# Side-chain changes in a nanobody against holo-ACP synthase

The starting design is a nanobody modelled against holo-ACP synthase from Nevskia. All structures and binding effects here are inferred by computation, not observed.

Target: MPAACSSACRQRLPRFARRWRRLARRLERAHLIHGIGTDLLRIERCEELYARQGERALSKLLMPEERAAVPQAKSIGYAIARAFAAKEAFVKALGTGFHGVSYQDVGALREAKQRPRLIFSAAMRARLEALGIVQAHLSFTDEAGMIIAFVVLECGDGSPASRKMPG

Starting design: EVQLVESGGGLVQPGGSLRLSCAASGFTISNSNVYWVRQAPGKGLEWVSEINYLDGSIKYPDSVKGRFTISRDNAKNTLYLQMNSLRPEDTAVYYCAKESDSSSNQVLYYRGQGTLVTVSS

Modelled complex:
Amino acid sequence: MPAACSSACRQRLPRFARRWRRLARRLERAHLIHGIGTDLLRIERCEELYARQGERALSKLLMPEERAAVPQAKSIGYAIARAFAAKEAFVKALGTGFHGVSYQDVGALREAKQRPRLIFSAAMRARLEALGIVQAHLSFTDEAGMIIAFVVLECGDGSPASRKMPG
Amino acid sequence: EVQLVESGGGLVQPGGSLRLSCAASGFTISNSNVYWVRQAPGKGLEWVSEINYLDGSIKYPDSVKGRFTISRDNAKNTLYLQMNSLRPEDTAVYYCAKESDSSSNQVLYYRGQGTLVTVSS
């Protein structure tokens, strides 16, 4: 089994009726949560960052795939804010801070009419596999010039999690 | 269907060289991030090289930087890993890997069956 999920999975069971306990156990087995993370930031602060640093901000903060998506964003500040919020939320969900995590290890993409998703470097994918993390969920909302990113990291049910191709 | 077939492993003395190949089918190698990972006996997976398909950038961890070179031949749909100055700690099964499809929340990746590299006197 990959490394066990963290403590978040152990907190789901306040007082339940018997029916709710069965459902909670099913969900716990099928979709154990390693961690969740959120980050809130002002889009204006990212516009100011870009005004000060220009293209250096993009090259430092964005993975190549994220940088390629900037022309489709509402603004450069918005693109930086979405990316930065997602990376911070991911690191909080992972539980380690940015020790051993670069901004080039995790990113966020949203293709037209699709849900946003996280993308990862090869190094980060290997680390996530070692921790038993098999799915990563990302959601955003923005209002009043601010953006929030939410990240949920799920572990597998104890089965081998890596995808093996028949072959 | 996606397939990755590694080859080129074997027994080599310390200081020697090997070139690993990965024949890919079911996808176009120039349209995905592709990389090499390895697993030493009794250890977890370790990333050893990556090519980003959008900008062509190449990355290595410090443990192999300067000794290993990743490359690809898009016409043959094949990924390579040139390994020079091999050390006993490079002994591992080497896998080539492809990132998951973009429509999935899955963090795992496709990989082949692997090829064994043994570095020993």

Numbering runs sequentially along each chain, without an antibody scheme. The binder's CDR1 and CDR2 loops meet target Pro64 and Glu65, with binder Asn33 and Asn52 hydrogen-bonding to the glutamate. Binder Tyr35, Trp47 and Glu50 rest against target Ala122. In CDR3, binder Asn105 and Val107 pair backbones with a target strand, while binder Arg111 forms a salt bridge with target Glu129.

## Y35H and N52L

Would the Y35H/N52L variant bind less well than the starting design?

Prediction: Yes, far less well. Binder Tyr35 originally contacts target Ala122, and binder Asn52 meets target Pro64 and Glu65. The variant has no reliable pose. Leucine cannot replace asparagine's hydrogen bond, but either change could be responsible.

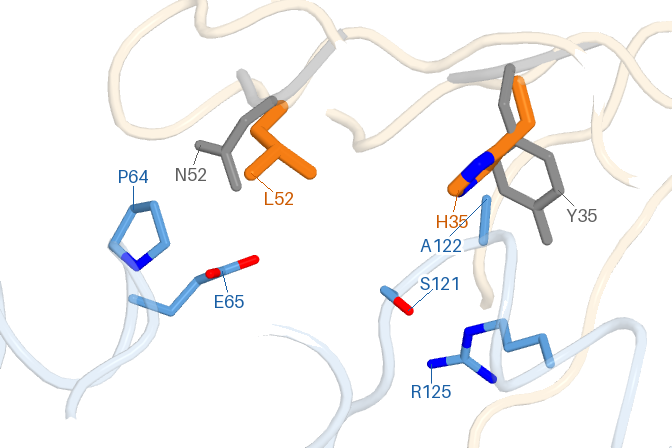
Y35H and N52L are overlaid on the earlier pose, with old side chains gray, new ones orange and target residues, including Glu65 and Ala122, blue. The close-ups each come from a single predicted structure, whose polar contacts are dashed; the discussion ignores those that don't recur across predictions.

## S102W and N105W

What is the binding outcome of S102W with N105W?

Prediction: A large reduction. In CDR3, binder Ser102 hydrogen-bonds to target Arg117, and binder Asn105 to target Ala136 and His137. With both replaced, no convincing complex forms, perhaps because tryptophan is too bulky at one or both sites.

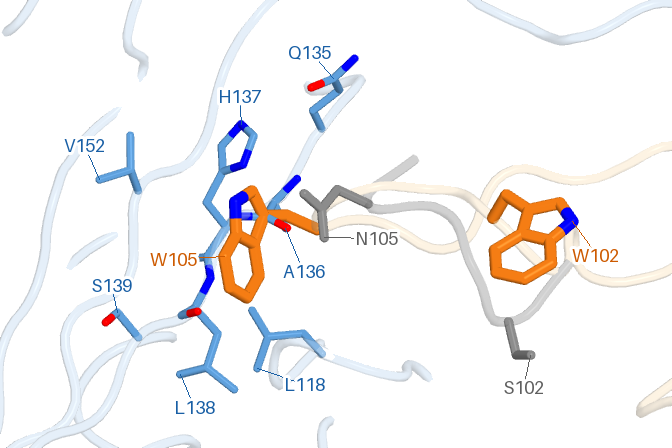
S102W and N105W are overlaid on the earlier pose near target Ala136 and His137.

## L54D

How does L54D rate as a change to binding?

Prediction: Very harmful, most likely. Binder Leu54 in CDR2 lies against target Glu65. Aspartate leaves the pose uncertain, plausibly because the two negative charges repel.

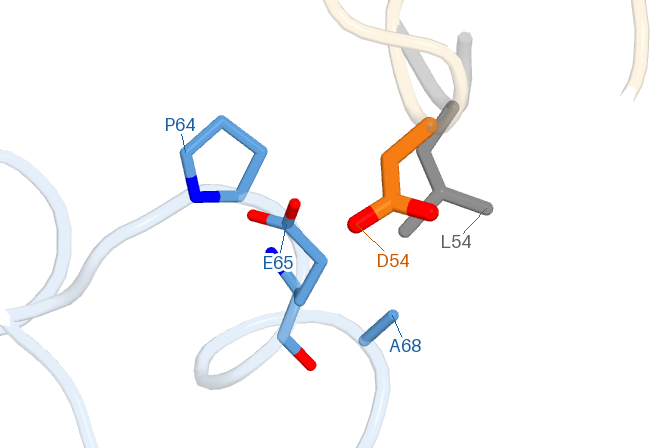
L54D is overlaid on the earlier pose beside target Pro64, Glu65 and Ala68.

## S102T

Is the S102T variant predicted to bind more strongly?

Prediction: No, it appears comparable. Threonine keeps serine's backbone hydrogen bond to target Arg117, and its extra methyl group seems to add nothing. The starting design remains the current lead.

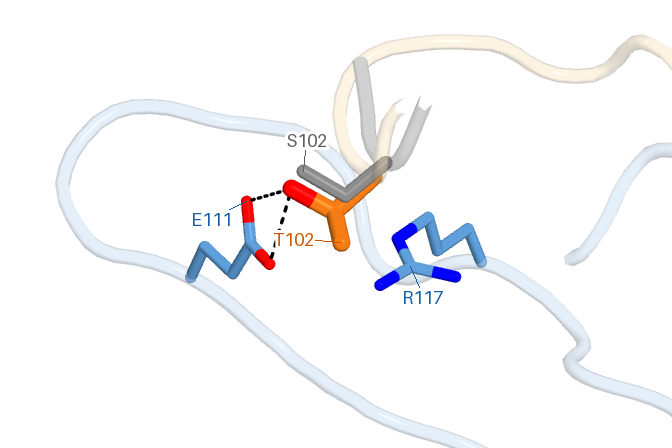
S102T is shown with target Glu111 and Arg117.

## S100P

If we introduce S100P, should we expect the binder to improve?

Prediction: Yes, improvement is expected. Binder Ser100 in CDR3 only grazes target Arg125, whereas proline settles against it. The ring offers nonpolar surface and may also stiffen the loop. S100P is carried forward.

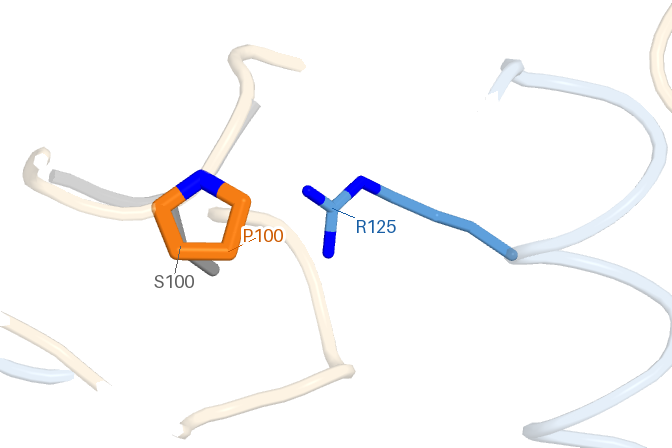
S100P is shown with target Arg125.

## S102R and L108M

Do S102R and L108M make a better or a worse binder?

Prediction: Neither; it stays comparable. Binder Arg102 gives up the backbone bond to target Arg117 for glancing contacts. Also in CDR3, binder Met108 still meets target Val134 but exchanges target Glu129 for Arg163. Neither change is kept.

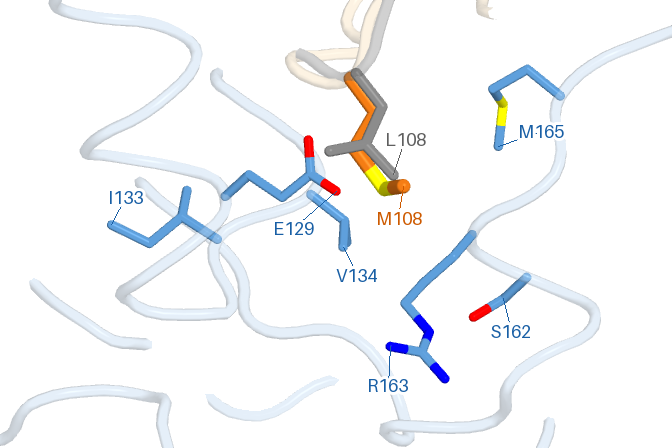
L108M is shown with target residues including Glu129, Val134 and Arg163.

## Y110W

Would the Y110W variant bind less well than the current lead?

Prediction: No, about as well. Binder Tyr110 in CDR3 touches Met165 and Pro166 in the target's tail. Tryptophan makes no lasting contact, suggesting the tail contributes little. Tyrosine stays.

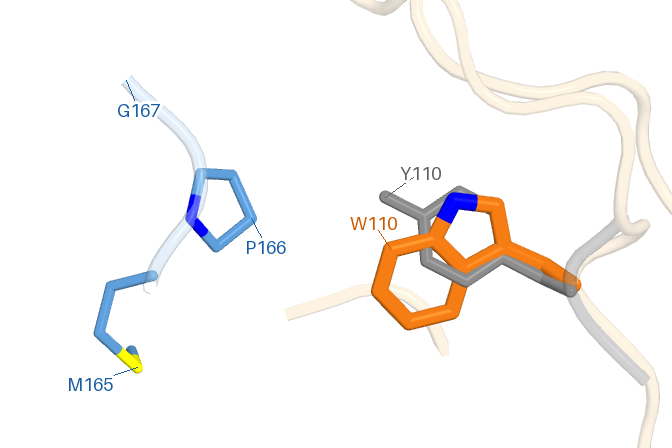
Y110W is shown with target Met165, Pro166 and Gly167.

## E50I and V107A

What happens to binding with E50I and V107A?

Prediction: A large reduction. Binder Glu50 in CDR2 contacts target Ala122, and binder Val107 nestles among target Leu128, Ile133 and the adjoining strand. The variant cannot be placed reliably. Alanine may underfill that hydrophobic patch, though neither change is tested alone.

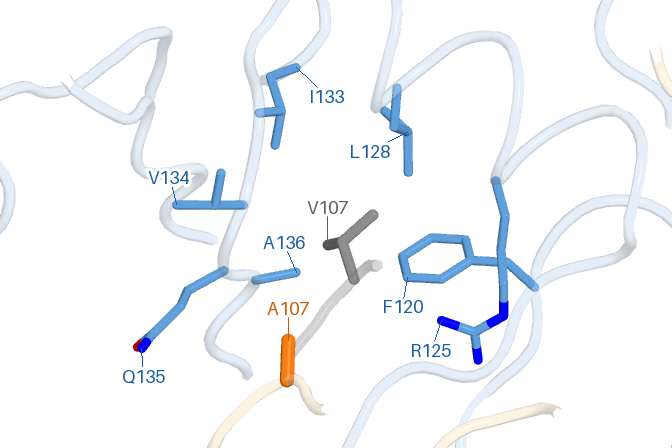
V107A is overlaid on the earlier pose near target Leu128, Ile133 and Val134.

## N33D

How should N33D be rated for binding?

Prediction: Very harmful, most likely. Binder Asn33 in CDR1 hydrogen-bonds to target Glu65. Aspartate has nearly the same shape but sets a negative charge beside that glutamate, so repulsion is the likely cause.

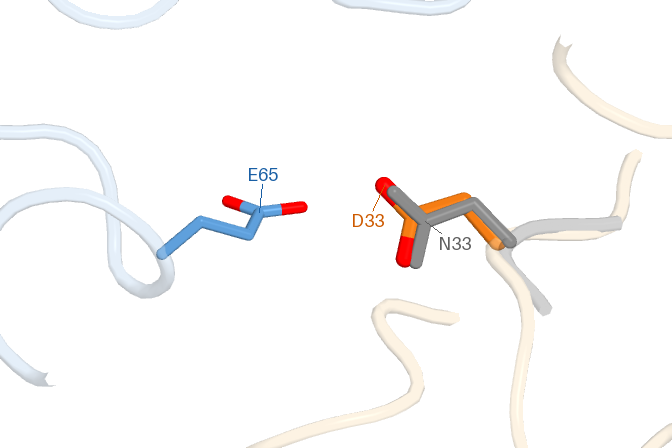
N33D is shown with target Glu65.

## Y110F

Is the Y110F variant predicted to bind more strongly?

Prediction: No, it appears comparable. Lacking tyrosine's hydroxyl, binder Phe110 keeps contact with target Pro166 but loses target Met165, again suggesting a minor role for the tail. The change is not kept.

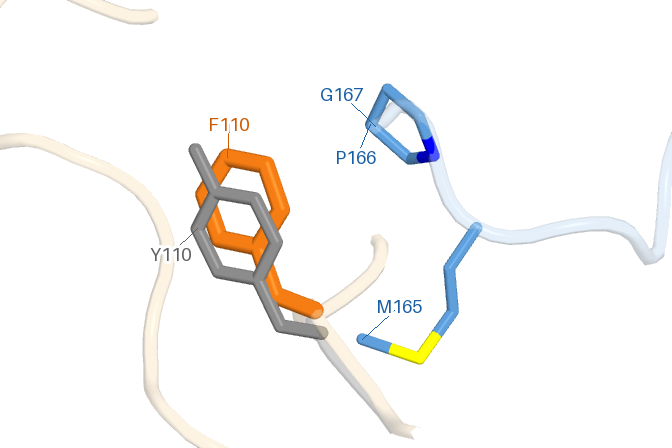
Y110F is shown with target Met165, Pro166 and Gly167.

## Y109G

Should we expect Y109G to improve the binder?

Prediction: Yes, expect an improvement. Binder Tyr109 in CDR3 leans on target Arg125. Glycine has no persistent contact, but binder Tyr35 now reaches that arginine. Removing the ring may relieve crowding, though the contacts do not fully explain the gain. Y109G joins S100P in the current lead.

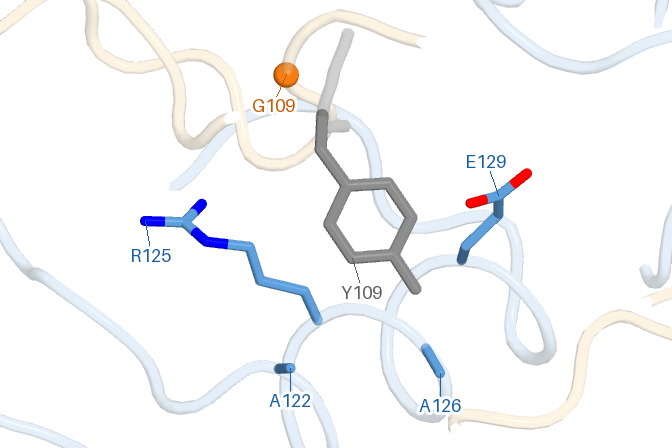
Y109G is shown with target Ala122, Arg125, Ala126 and Glu129.

## Y53D

Does Y53D make this a better or a worse binder?

Prediction: A worse binder. Binder Tyr53 in CDR2 has no consistent target contact, yet aspartate here brings a negative charge near target Glu65, probably repelling it.

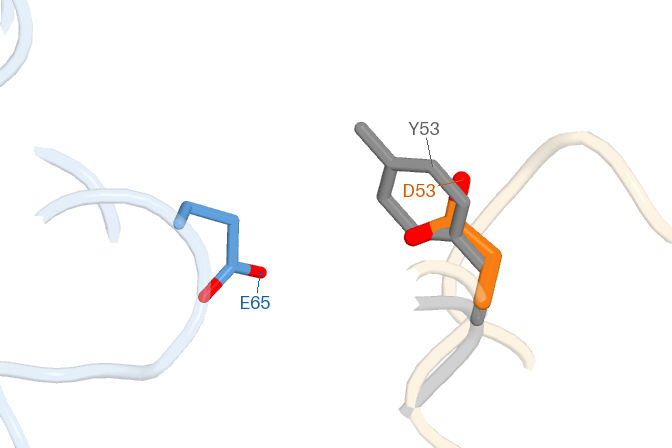
Y53D is shown with target Glu65.

## S102P

Would the S102P variant bind less well than the current lead?

Prediction: No, about as well. The backbone hydrogen bond to target Arg117 survives. Proline has no backbone NH, so the bond presumably uses its carbonyl. Serine stays.

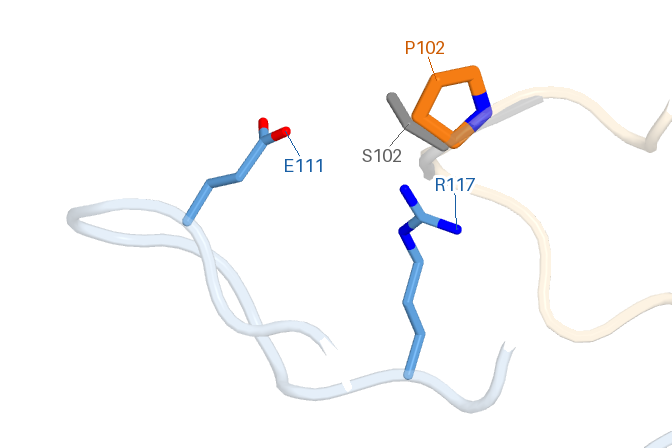
S102P is shown with target Glu111 and Arg117.

## N33L

What is the binding outcome of N33L?

Prediction: No meaningful shift. Binder Leu33 loses the hydrogen bond to target Glu65 and only brushes target Phe120, Ser121 and Ala122. Possibly in compensation, binder Tyr53 now contacts that glutamate, and binder Glu99 no longer holds a like charge near it. Asparagine stays, but the result suggests N33D suffers mainly from its charge.

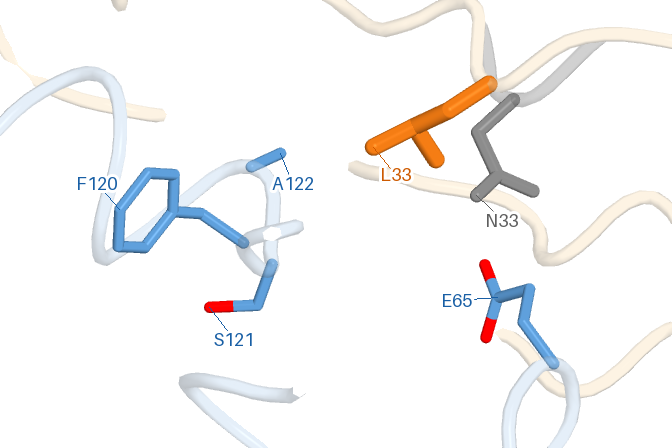
N33L is shown with target Glu65, Phe120, Ser121 and Ala122.

## L54I and E99P

How do L54I and E99P rate together?

Prediction: Beneficial, most likely. Where leucine meets only target Glu65, binder Ile54 also reaches target Pro64 and Ala68. In CDR3, binder Pro99 removes a negative charge near target Glu65 and skims target Arg125, which loses its contact with binder Tyr35. Broader packing, reduced repulsion or both could explain the gain. Both changes enter the current lead.

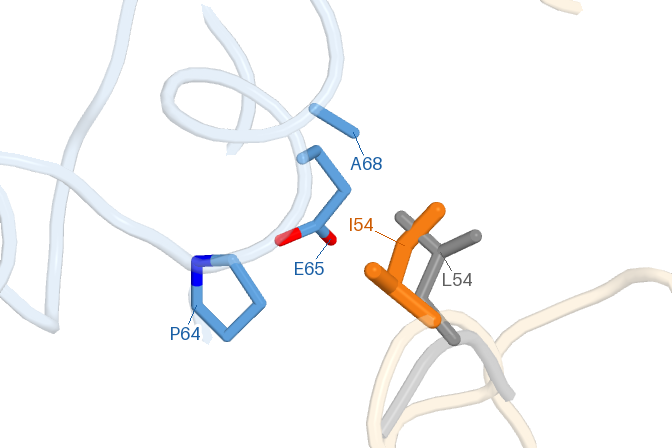
L54I is shown with target Pro64, Glu65 and Ala68.

## D55M and N105S

Is the D55M/N105S variant predicted to bind more strongly?

Prediction: No, it appears to bind far more weakly. Binder Asp55 in CDR2 rests on target Pro64, while binder Asn105 engages target Ala136 and His137. No dependable pose emerges for the variant. Serine may be too short to reach the histidine, but methionine could also be responsible.

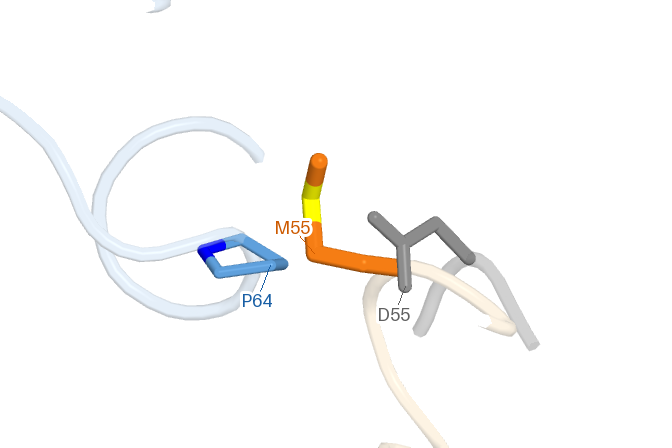
D55M is overlaid on the earlier pose beside target Pro64.

## What this target wants from a binder

The highest-ranked design carries L54I, E99P, S100P and Y109G. It has a confidently modelled interface and is predicted to bind far better than the start.

Final design: EVQLVESGGGLVQPGGSLRLSCAASGFTISNSNVYWVRQAPGKGLEWVSEINYIDGSIKYPDSVKGRFTISRDNAKNTLYLQMNSLRPEDTAVYYCAKPPDSSSNQVLGYRGQGTLVTVSS

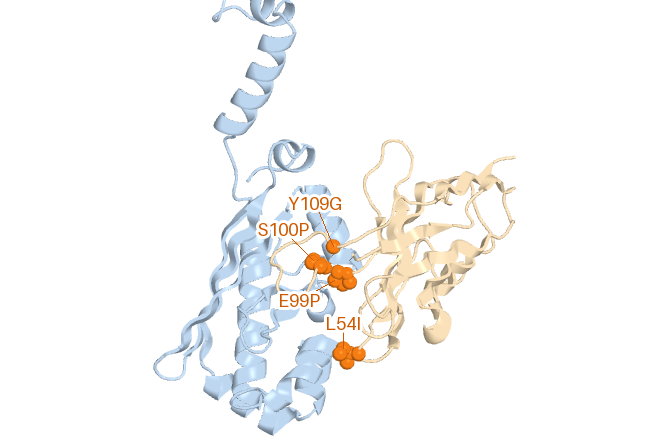
The final complex shows the target in pale blue and the binder in pale orange, with changed side chains as orange spheres.

Around target Glu65, the predictions favor uncharged binder residues: asparagine or leucine at 33, asparagine at 52, and Ile54 together with Pro99. Beside target Arg125, they favor binder Pro100 and Gly109.

Binder Asn105 appears to suit the target strand through hydrogen bonding, and binder Val107 through hydrophobic packing and backbone pairing. The evidence for both, as for binder Tyr35, Glu50, Asn52 and Asp55, comes only from paired changes. Binder Trp47 and Arg111 supply packing and a salt bridge but are untested, while binder positions 102, 108 and 110 tolerate some variation without gain.

Above all, the predictions favor avoiding aspartate at binder positions 33, 53 and 54, close to the negative charge of target Glu65.